Student: A histidine in one of the target's helices sits amid the starting design's contacts. What are the two proteins?

Tutor: The target is a reverse transcriptase RNase H-like domain-containing protein from Mikania micrantha, possibly just one domain, and the binder is a nanobody. Every structure and binding effect here is computed, not measured.

Student: Then the target is: MREVQFLGHIVNEKGIHVDPAKVEAIKNWEAPKTPTEVRQFLGLAGYYRRFIEGFSKIAQTLTALTHKGTKYNWTDKQEAAFQLLKQKLCSAPILSLPEGTEDFVVYCDASAQGLGCVLMQRDKVIAYSSRQLRPHEKNYTTHDLELGAVVFALKIWRHYLYGTKCTIYTDHKSLQHIFDQKELNMRQRRWVELLND

And the starting nanobody is: QVQLVETGGGLVQPGGSLKLSCAASGSTSGIESMGWYRQAPGKQRELVATMLNSGATRSEDSVKGRFTISRDNAKNTVYLQMNSLKPEDTAVYYCNAIDSGYDVYDYWGQGTQVTVSS

The predicted pose of the binder on its target:
């Protein structure tokens, strides 16, 4: 099987894989004892968030330990989040390679805990993505957060979606649409303007 | 942090060729995709070609068949081979990387000028 390493990932005919050497490093990672060690772990793990549905939600318990003024308190809650991230990275799925320009689907979700999205093609996962809310986004309505998740997904995957038609699904009924490239560009600019306003 | 450095721009006659390079450095493991954009005076920046971390590529219709995006995996470098250049291709060409690692971010190079003129 021919394998190629590009930008820190292993690519072969079966799909996109986490680098096995990084999987071993993660398996052997001891529980962080300081905020700096938490940031180091989350830095490495975060490079592979495309393999993990809901990465930001799982990581939130650990990220909280790195906030200024927070007492470092490693309880069963932190240990569970740490072990869950390790388990998911070590058992990360092989992601499908995109094929042509048809049948792309984006699923978006938003909550007080963050934004999440999945890029799929023909019922196979191409990538996951997620991020935690920025401070000003915590004041957004549910409707605006769901719009924010769509904008986030279209921005991070614009190179995947260029020249394609895609279907976008959200929990918000008014945002569930089928788009072509030109419509996506116009709606994306308008949505960014509304959210920045 | 990711730094992008473009090289290879210049002045060329119509029908000529140029090869642009974009070297990515820093914390590159989170990069999902890279792309070449261009911006002519008085116009909006437009996407020209893309390179996904899977190796898949795509080019904008107006440059299809003339421009080819490629990569050198060992150097974390993406190239844009531009053939059969036309005056309409005159623009500043920018490299872009979308990083979806721990913090999602959109990185841009400083740009390199391509001028196609007699």
């Amino acid at each position: 099987m021919r394998e190629v390493q590009f930008l820190g990932h292993i690519v072969n005919e079966k799909g996109i894989h986490v680098d096995p050497a990084k999987v071993e490093a993660i398996k052997n990672w001891e529980a962080p004892k300081t905020p700096t060690e938490v940031r180091q772990f989350l830095g490495l793990a975060g490079y592979y968030r495309r393999f993990i549905e809901g990465f930001s939600k799982i990581a939130q318990t650990l990220t909280a330990l790195t906030h200024k003024g927070t007492k470092y308190n490693w309880t069963d809650k932190q240990e569970a989040a740490f072990q869950l991230l390790k388990q998911k990275l070590c058992s990360a799925p092989i992601l499908s390679l995109p094929e042509g320009t048809e049948d792309f689907v984006v699923y978006c979700d938003a909550s007080a805990q963050g934004l999440g999205c999945v890029l799929m093609q023909r019922d196979k996962v191409i990538a996951y993505s997620s991020r935690q809310l920025r401070p000003h986004e915590k004041n957004y309505t549910t409707h605006d957060l769901e719009l924010g998740a769509v904008v986030f997904a279209l921005k991070i995957w614009r190179h995947y979606l260029y020249g394609t038609k895609c279907t976008i699904y959200t929990d918000h009924k008014s945002l569930q649409h089928i788009f072509d490239q030109k419509e996506l560009n116009m709606r994306q600019r308008r949505w960014v303007e509304l959210l920045n306003d | 942090q990711v730094q992008l450095v473009e090289t290879g721009g210049g002045l060329v006659q119509p029908g000529g060729s140029l090869k642009l390079s974009c070297a990515a450095s820093g914390s590159t493991s989170g990069i999902e995709s890279m792309g070449w954009y261009r911006q002519a005076p008085g116009k909006q920046r437009e996407l020209v070609a893309t390179m996904l971390n899977s190796g898949a590529t795509r080019s904008e219709d107006s440059v299809k068949g003339r421009f080819t995006i490629s990569r050198d995996n060992a150097k974390n470098t993406v190239y844009l081979q531009m053939n059969s250049l036309k005056p309409e291709d005159t623009a500043v060409y920018y490299c872009n990387a979308i990083d979806s690692g721990y913090d999602v971010y959109d990185y841009w190079g400083q740009g390199t000028q391509v001028t196609v003129s007699s």

Tutor: Yes, numbered sequentially rather than by an antibody scheme, and the histidine is the target's H159. Mutated positions are always the binder's, and the residues they touch are the target's. Each trial starts from the parent, the best design so far.

Student: The first trial changes S to T at position 54 and I to P at 98. S54 grazes V11, I16, L97 and P98, while I98 packs against I156, R158 and H159.

Tutor: Predicted affinity falls. The threonine remains peripheral, the proline loses R158, and so does the binder's Y37. Proline may fit this helical surface less well.

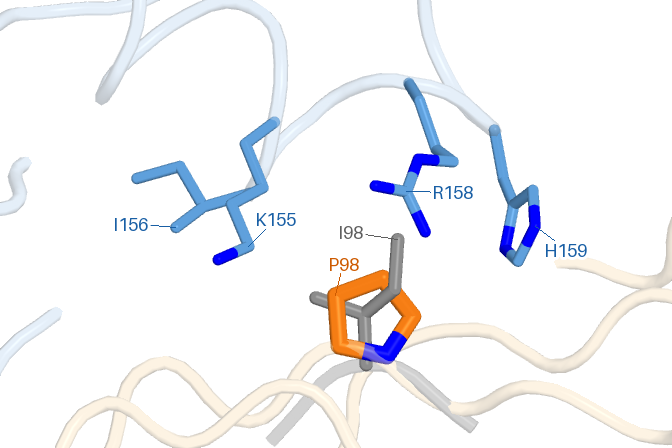
I to P at position 98 near I156, R158 and H159, with the old side chain gray, the new one orange and target residues blue. Each close-up shows one of several predicted models, with close polar atoms joined by dashes; a bond that most other predictions lack is treated as absent in the text.

Student: What about R to F at 58 with G to F at 101? R58 hydrogen-bonds to the target's backbone at G100, Y160 and Y162; the binder's G101 backbone bonds to R49.

Tutor: The variant ranks far lower, with no reliable pose. Phenylalanine cannot make arginine's hydrogen bonds, and a ring may crowd the glycine's place.

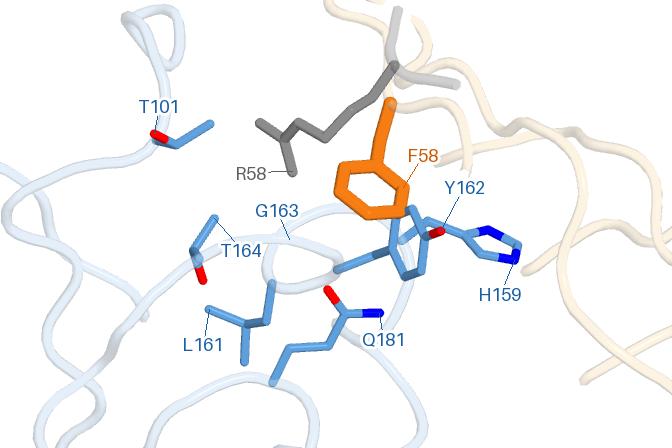
R to F at position 58, laid onto the parent's pose near the target's T101 and Y162.

Student: And S to I at 33 with S to Y at 100? S33 hydrogen-bonds to H159, and S100's backbone to R49.

Tutor: Predicted affinity drops sharply, and no convincing complex forms. Both serines may occupy spaces too tight for larger residues.

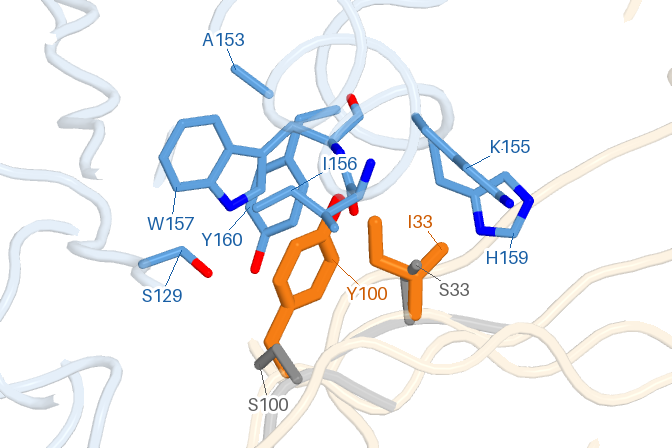
S to I at position 33 and S to Y at 100, overlaid on the parent's pose near I156 and H159.

Student: Suppose I becomes A at 31, where it touches L7, and R becomes W at 58, the backbone-binding arginine.

Tutor: That ranks much lower, its placement uncertain. An aromatic may suit 58 poorly, though trimming the isoleucine could also matter.

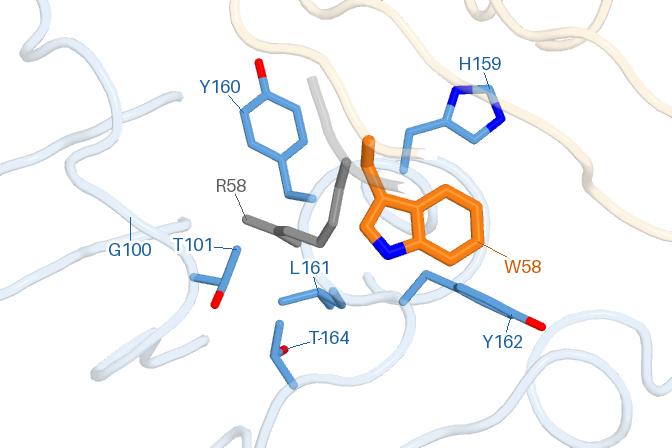
R to W at position 58 near the target's T101, Y160 and Y162.

Student: How about N to F at 96 and G to N at 101? N96 hydrogen-bonds to R158 and H159, and G101 to R49.

Tutor: The pair is predicted to impair binding greatly. F96 merely rests against H159, N101 has no stable contact, and the binder shifts, losing its S27 and S29 contacts with Y47. Those polar links probably help set the pose.

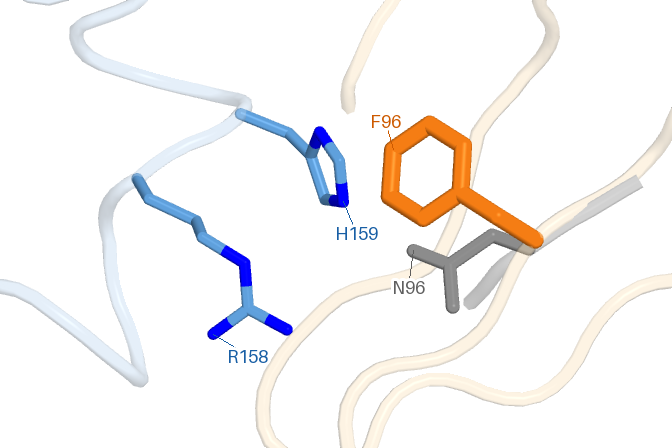
N to F at position 96 beside R158 and H159.

Student: Next is G to I at 35 with M to F at 51. G35 brushes H159, and M51 lies against F6.

Tutor: Predicted affinity is far lower, with no dependable pose. A side chain at 35 may intrude on the histidine's space.

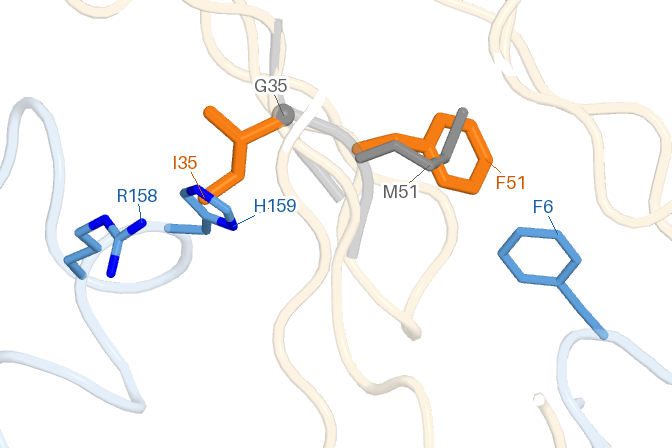
G to I at position 35 and M to F at 51, superposed on the parent's pose near F6 and H159.

Student: Take G to R at 35, beside H159, and I to L at 98, against I156, R158 and H159.

Tutor: It ranks far lower and cannot be placed confidently. I suspect the bulky arginine more than the conservative leucine.

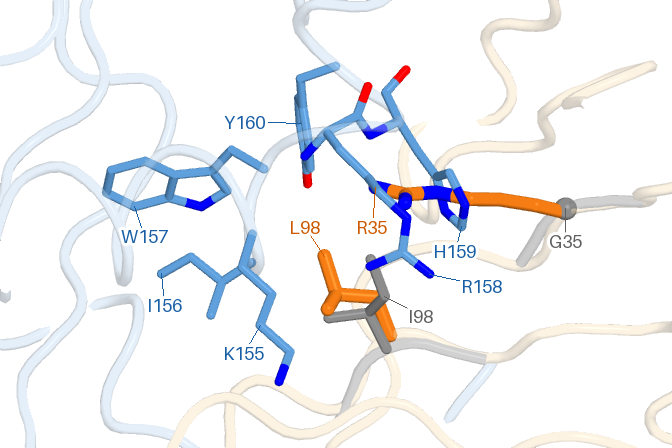
G to R at position 35 and I to L at 98, laid onto the parent's pose near I156, R158 and H159.

Student: What of S to F at 29 and N to I at 53? S29 touches Y47; N53 touches H9 and hydrogen-bonds to R50.

Tutor: Predicted affinity rises, making this the parent. F29 reaches G8 and K22 as well as Y47, while I53 keeps H9 without the hydrogen bond. Added nonpolar contact may explain it, but neither mutation is tested alone.

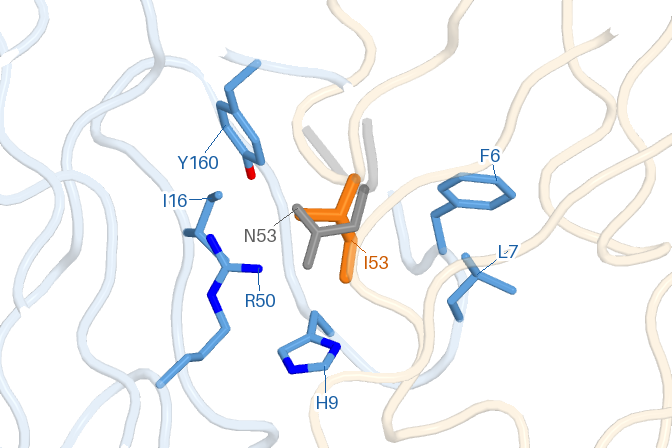
N to I at position 53 among F6, H9, I16 and R50.

Student: Then I to V at 53, against H9, and G to I at 101, now only grazing R49 and S130?

Tutor: This ranks lower. V53 touches F6, L7 and H9, and I101 meets Y47, so the contacts don't explain the loss. The loop may need glycine's flexibility.

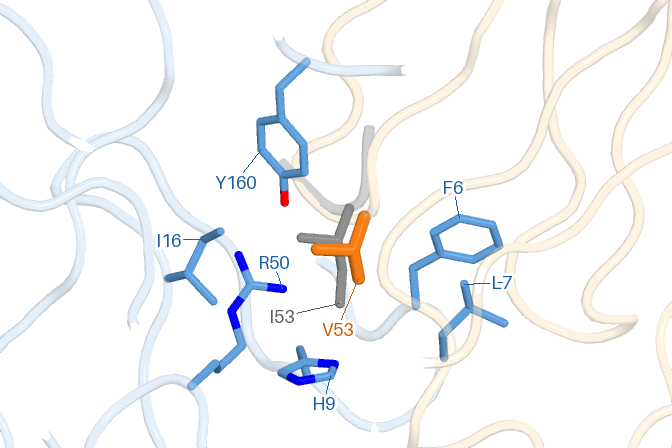
I to V at position 53 near F6, L7 and H9.

Student: Consider T to L at 28, which touches L7, and G to P at 35, next to H159.

Tutor: Predicted affinity falls steeply, and the pose is unresolved. Proline could crowd the histidine or distort the binder's strand.

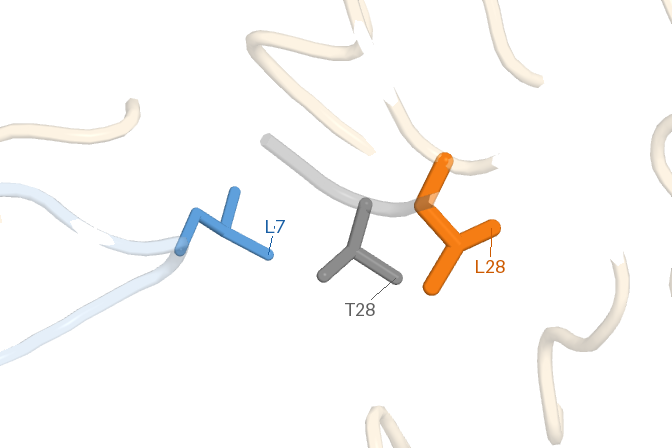
T to L at position 28 beside L7.

Student: And G to S at 30 with M to T at 34? G30 skims Y47, and M34 skims L7 and H159.

Tutor: These are predicted to improve binding, and both carry forward. S30 packs against Y47 and hydrogen-bonds to its backbone, a plausible source of the gain. T34 stays marginal, and F29 loses G8 and K22.

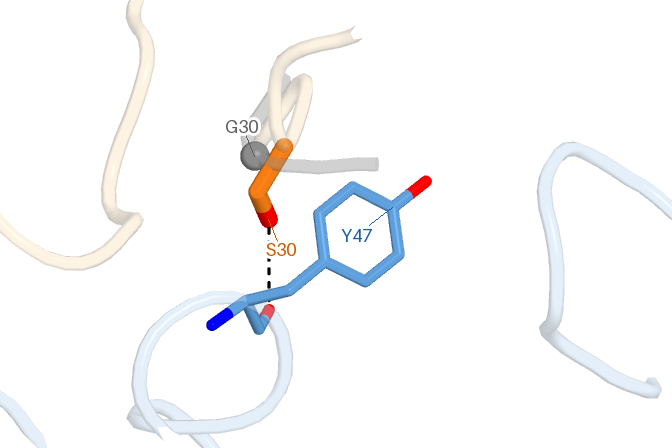
G to S at position 30 beside Y47.

Student: What about F to L at 29, now scarcely touching Y47, and D to R at 106, which forms a salt bridge with R158?

Tutor: Predicted affinity is much lower. L29's backbone bonds to Y47, but R106 gives up the bridge and brings positive charge near K155, and the binder's N96 loses its bond to H159. Repulsion is a likely cause.

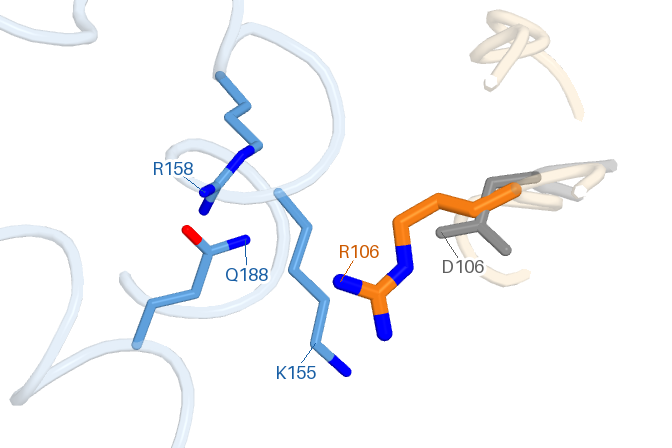
D to R at position 106 near K155 and R158.

Student: Now L to F at 52 and I to M at 98. L52 contacts H159 and Y160; I98 contacts I156 and H159.

Tutor: The variant ranks lower. F52 keeps both partners, M98 trades H159 for K155, and contacts around Y162 rearrange. The original aliphatic shapes may fit more snugly.

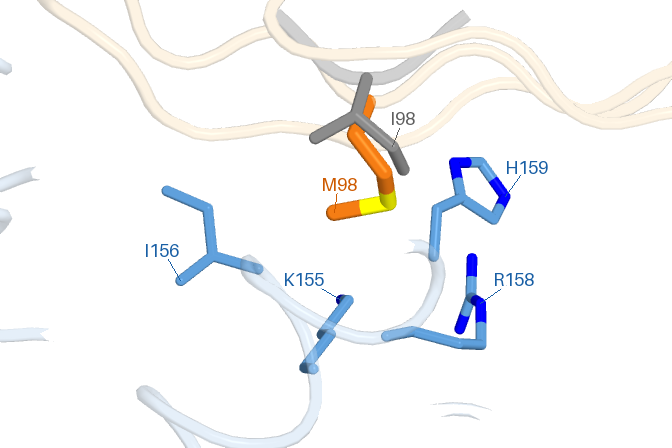
I to M at position 98 near K155, I156 and H159.

Student: How does T to Y at 50 fare with S to T at 54? T50 touches H159, and S54 now touches I16.

Tutor: Predicted affinity is about unchanged, so the parent stays. Y50 still meets H159, and T54 moves to L97. Both positions seem somewhat tolerant, unless their effects cancel.

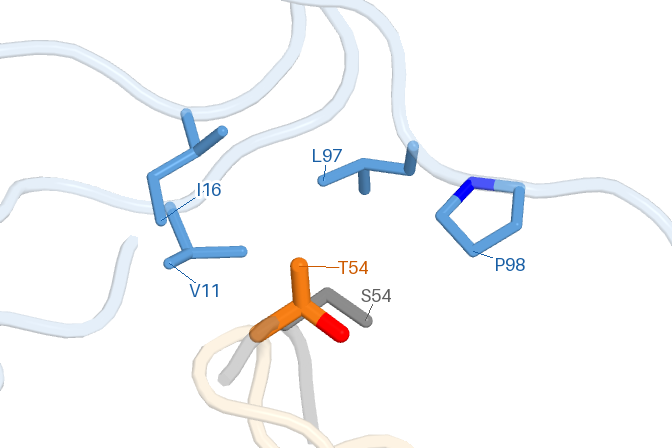
S to T at position 54 near I16 and L97.

Student: And S to T at 30, which bonds to Y47's backbone, with S to N at 54, against I16?

Tutor: Predicted affinity falls. N54 shifts to L97, and T30 holds no lasting contact. Threonine's extra methyl may keep its hydroxyl from reaching Y47.

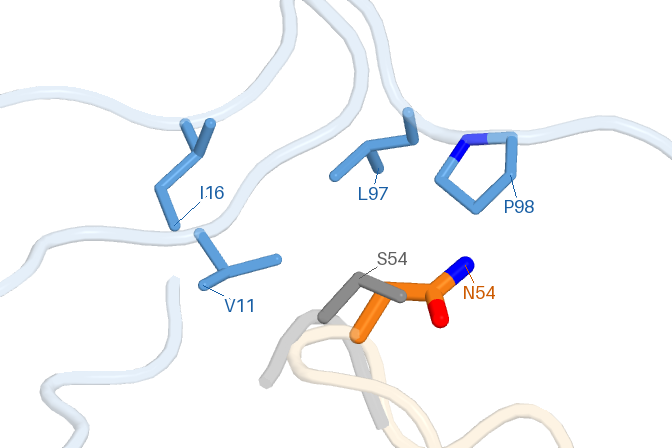
S to N at position 54 near I16 and L97.

Student: Take R to K at 58 and Y to D at 102. R58 touches the target's T101 and bonds to Y162's backbone; Y102 touches L42 and bonds to R49 through its own backbone.

Tutor: This ranks higher and becomes the parent. K58 has no persistent contact, and D102 only brushes R49. However, the binder's D103 gains a salt bridge with R49, packing against R131 and a bond to Q132's backbone. The loop may settle better against this basic patch. R58's bonds appear dispensable, so the aromatics earlier may have suffered from bulk or their companion mutations.

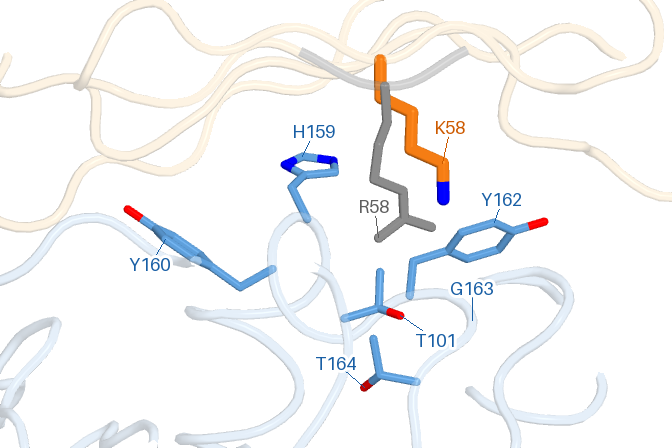
R to K at position 58 near the target's T101 and Y162.

Student: What about S to K at 33, which hydrogen-bonds to H159, and G to T at 35, which grazes it?

Tutor: It ranks far lower, without a trustworthy pose. Again, larger residues probably crowd H159.

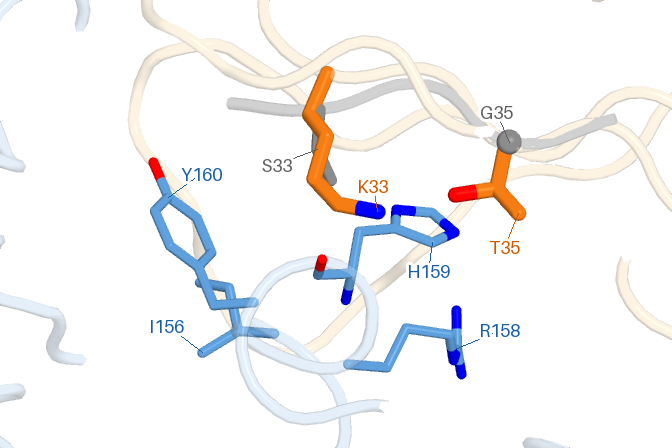
S to K at position 33 and G to T at 35, overlaid on the parent's pose near R158 and H159.

Student: And I to V at 53 with G to K at 101? I53 now packs against F6, H9, I16 and R50, and G101's backbone bonds to R49.

Tutor: Predicted affinity falls greatly. Valine retains only H9. K101 keeps the backbone bond, but the binder's S30 and D103 lose theirs to Y47 and Q132. Reduced packing and a positive charge near R49 may both contribute.

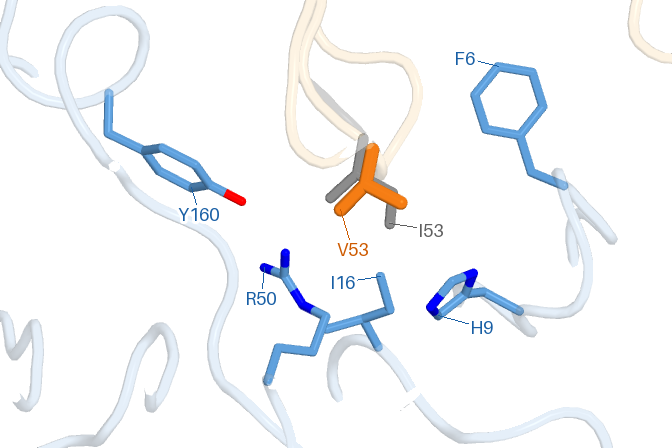
I to V at position 53 among F6, H9, I16 and R50.

Student: Which design is best overall?

Tutor: The one carrying F29, S30, T34, I53, K58 and D102, which ranks far higher than the start and has a confidently predicted interface: QVQLVETGGGLVQPGGSLKLSCAASGSTFSIESTGWYRQAPGKQRELVATMLISGATKSEDSVKGRFTISRDNAKNTVYLQMNSLKPEDTAVYYCNAIDSGDDVYDYWGQGTQVTVSS

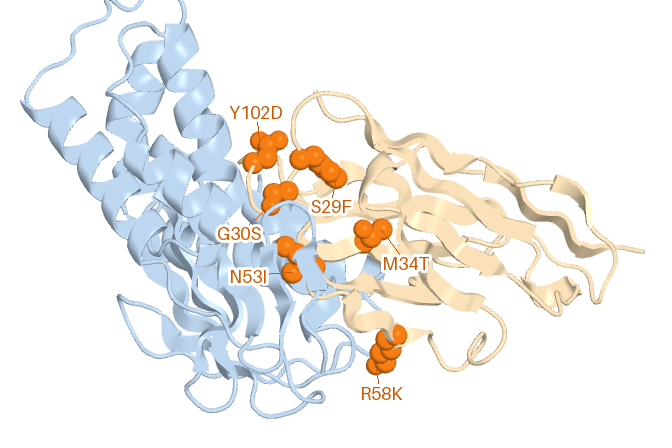
The final complex, target pale blue and binder pale orange, with side chains that differ from the start as orange spheres.

Student: So what does this target want from a binder?

Tutor: Around the target's H159, the predictions favor a small S33, a glycine at 35, and hydrogen bonds from Y37 and N96. They favor aliphatic packing from L52 against H159 and Y160, I98 against I156, and I53 against F6, H9 and I16, with a serine at 30 reaching Y47's backbone. The target's arginines call for acidic partners: E32 for R50, D103 for R49 and D106 for R158.

They disfavor enlarging 33 or 35, replacing the binder's G101, an aromatic at 58 or 96, and positive charge at 106. Since the mutations come in pairs, each single-position preference remains an inference.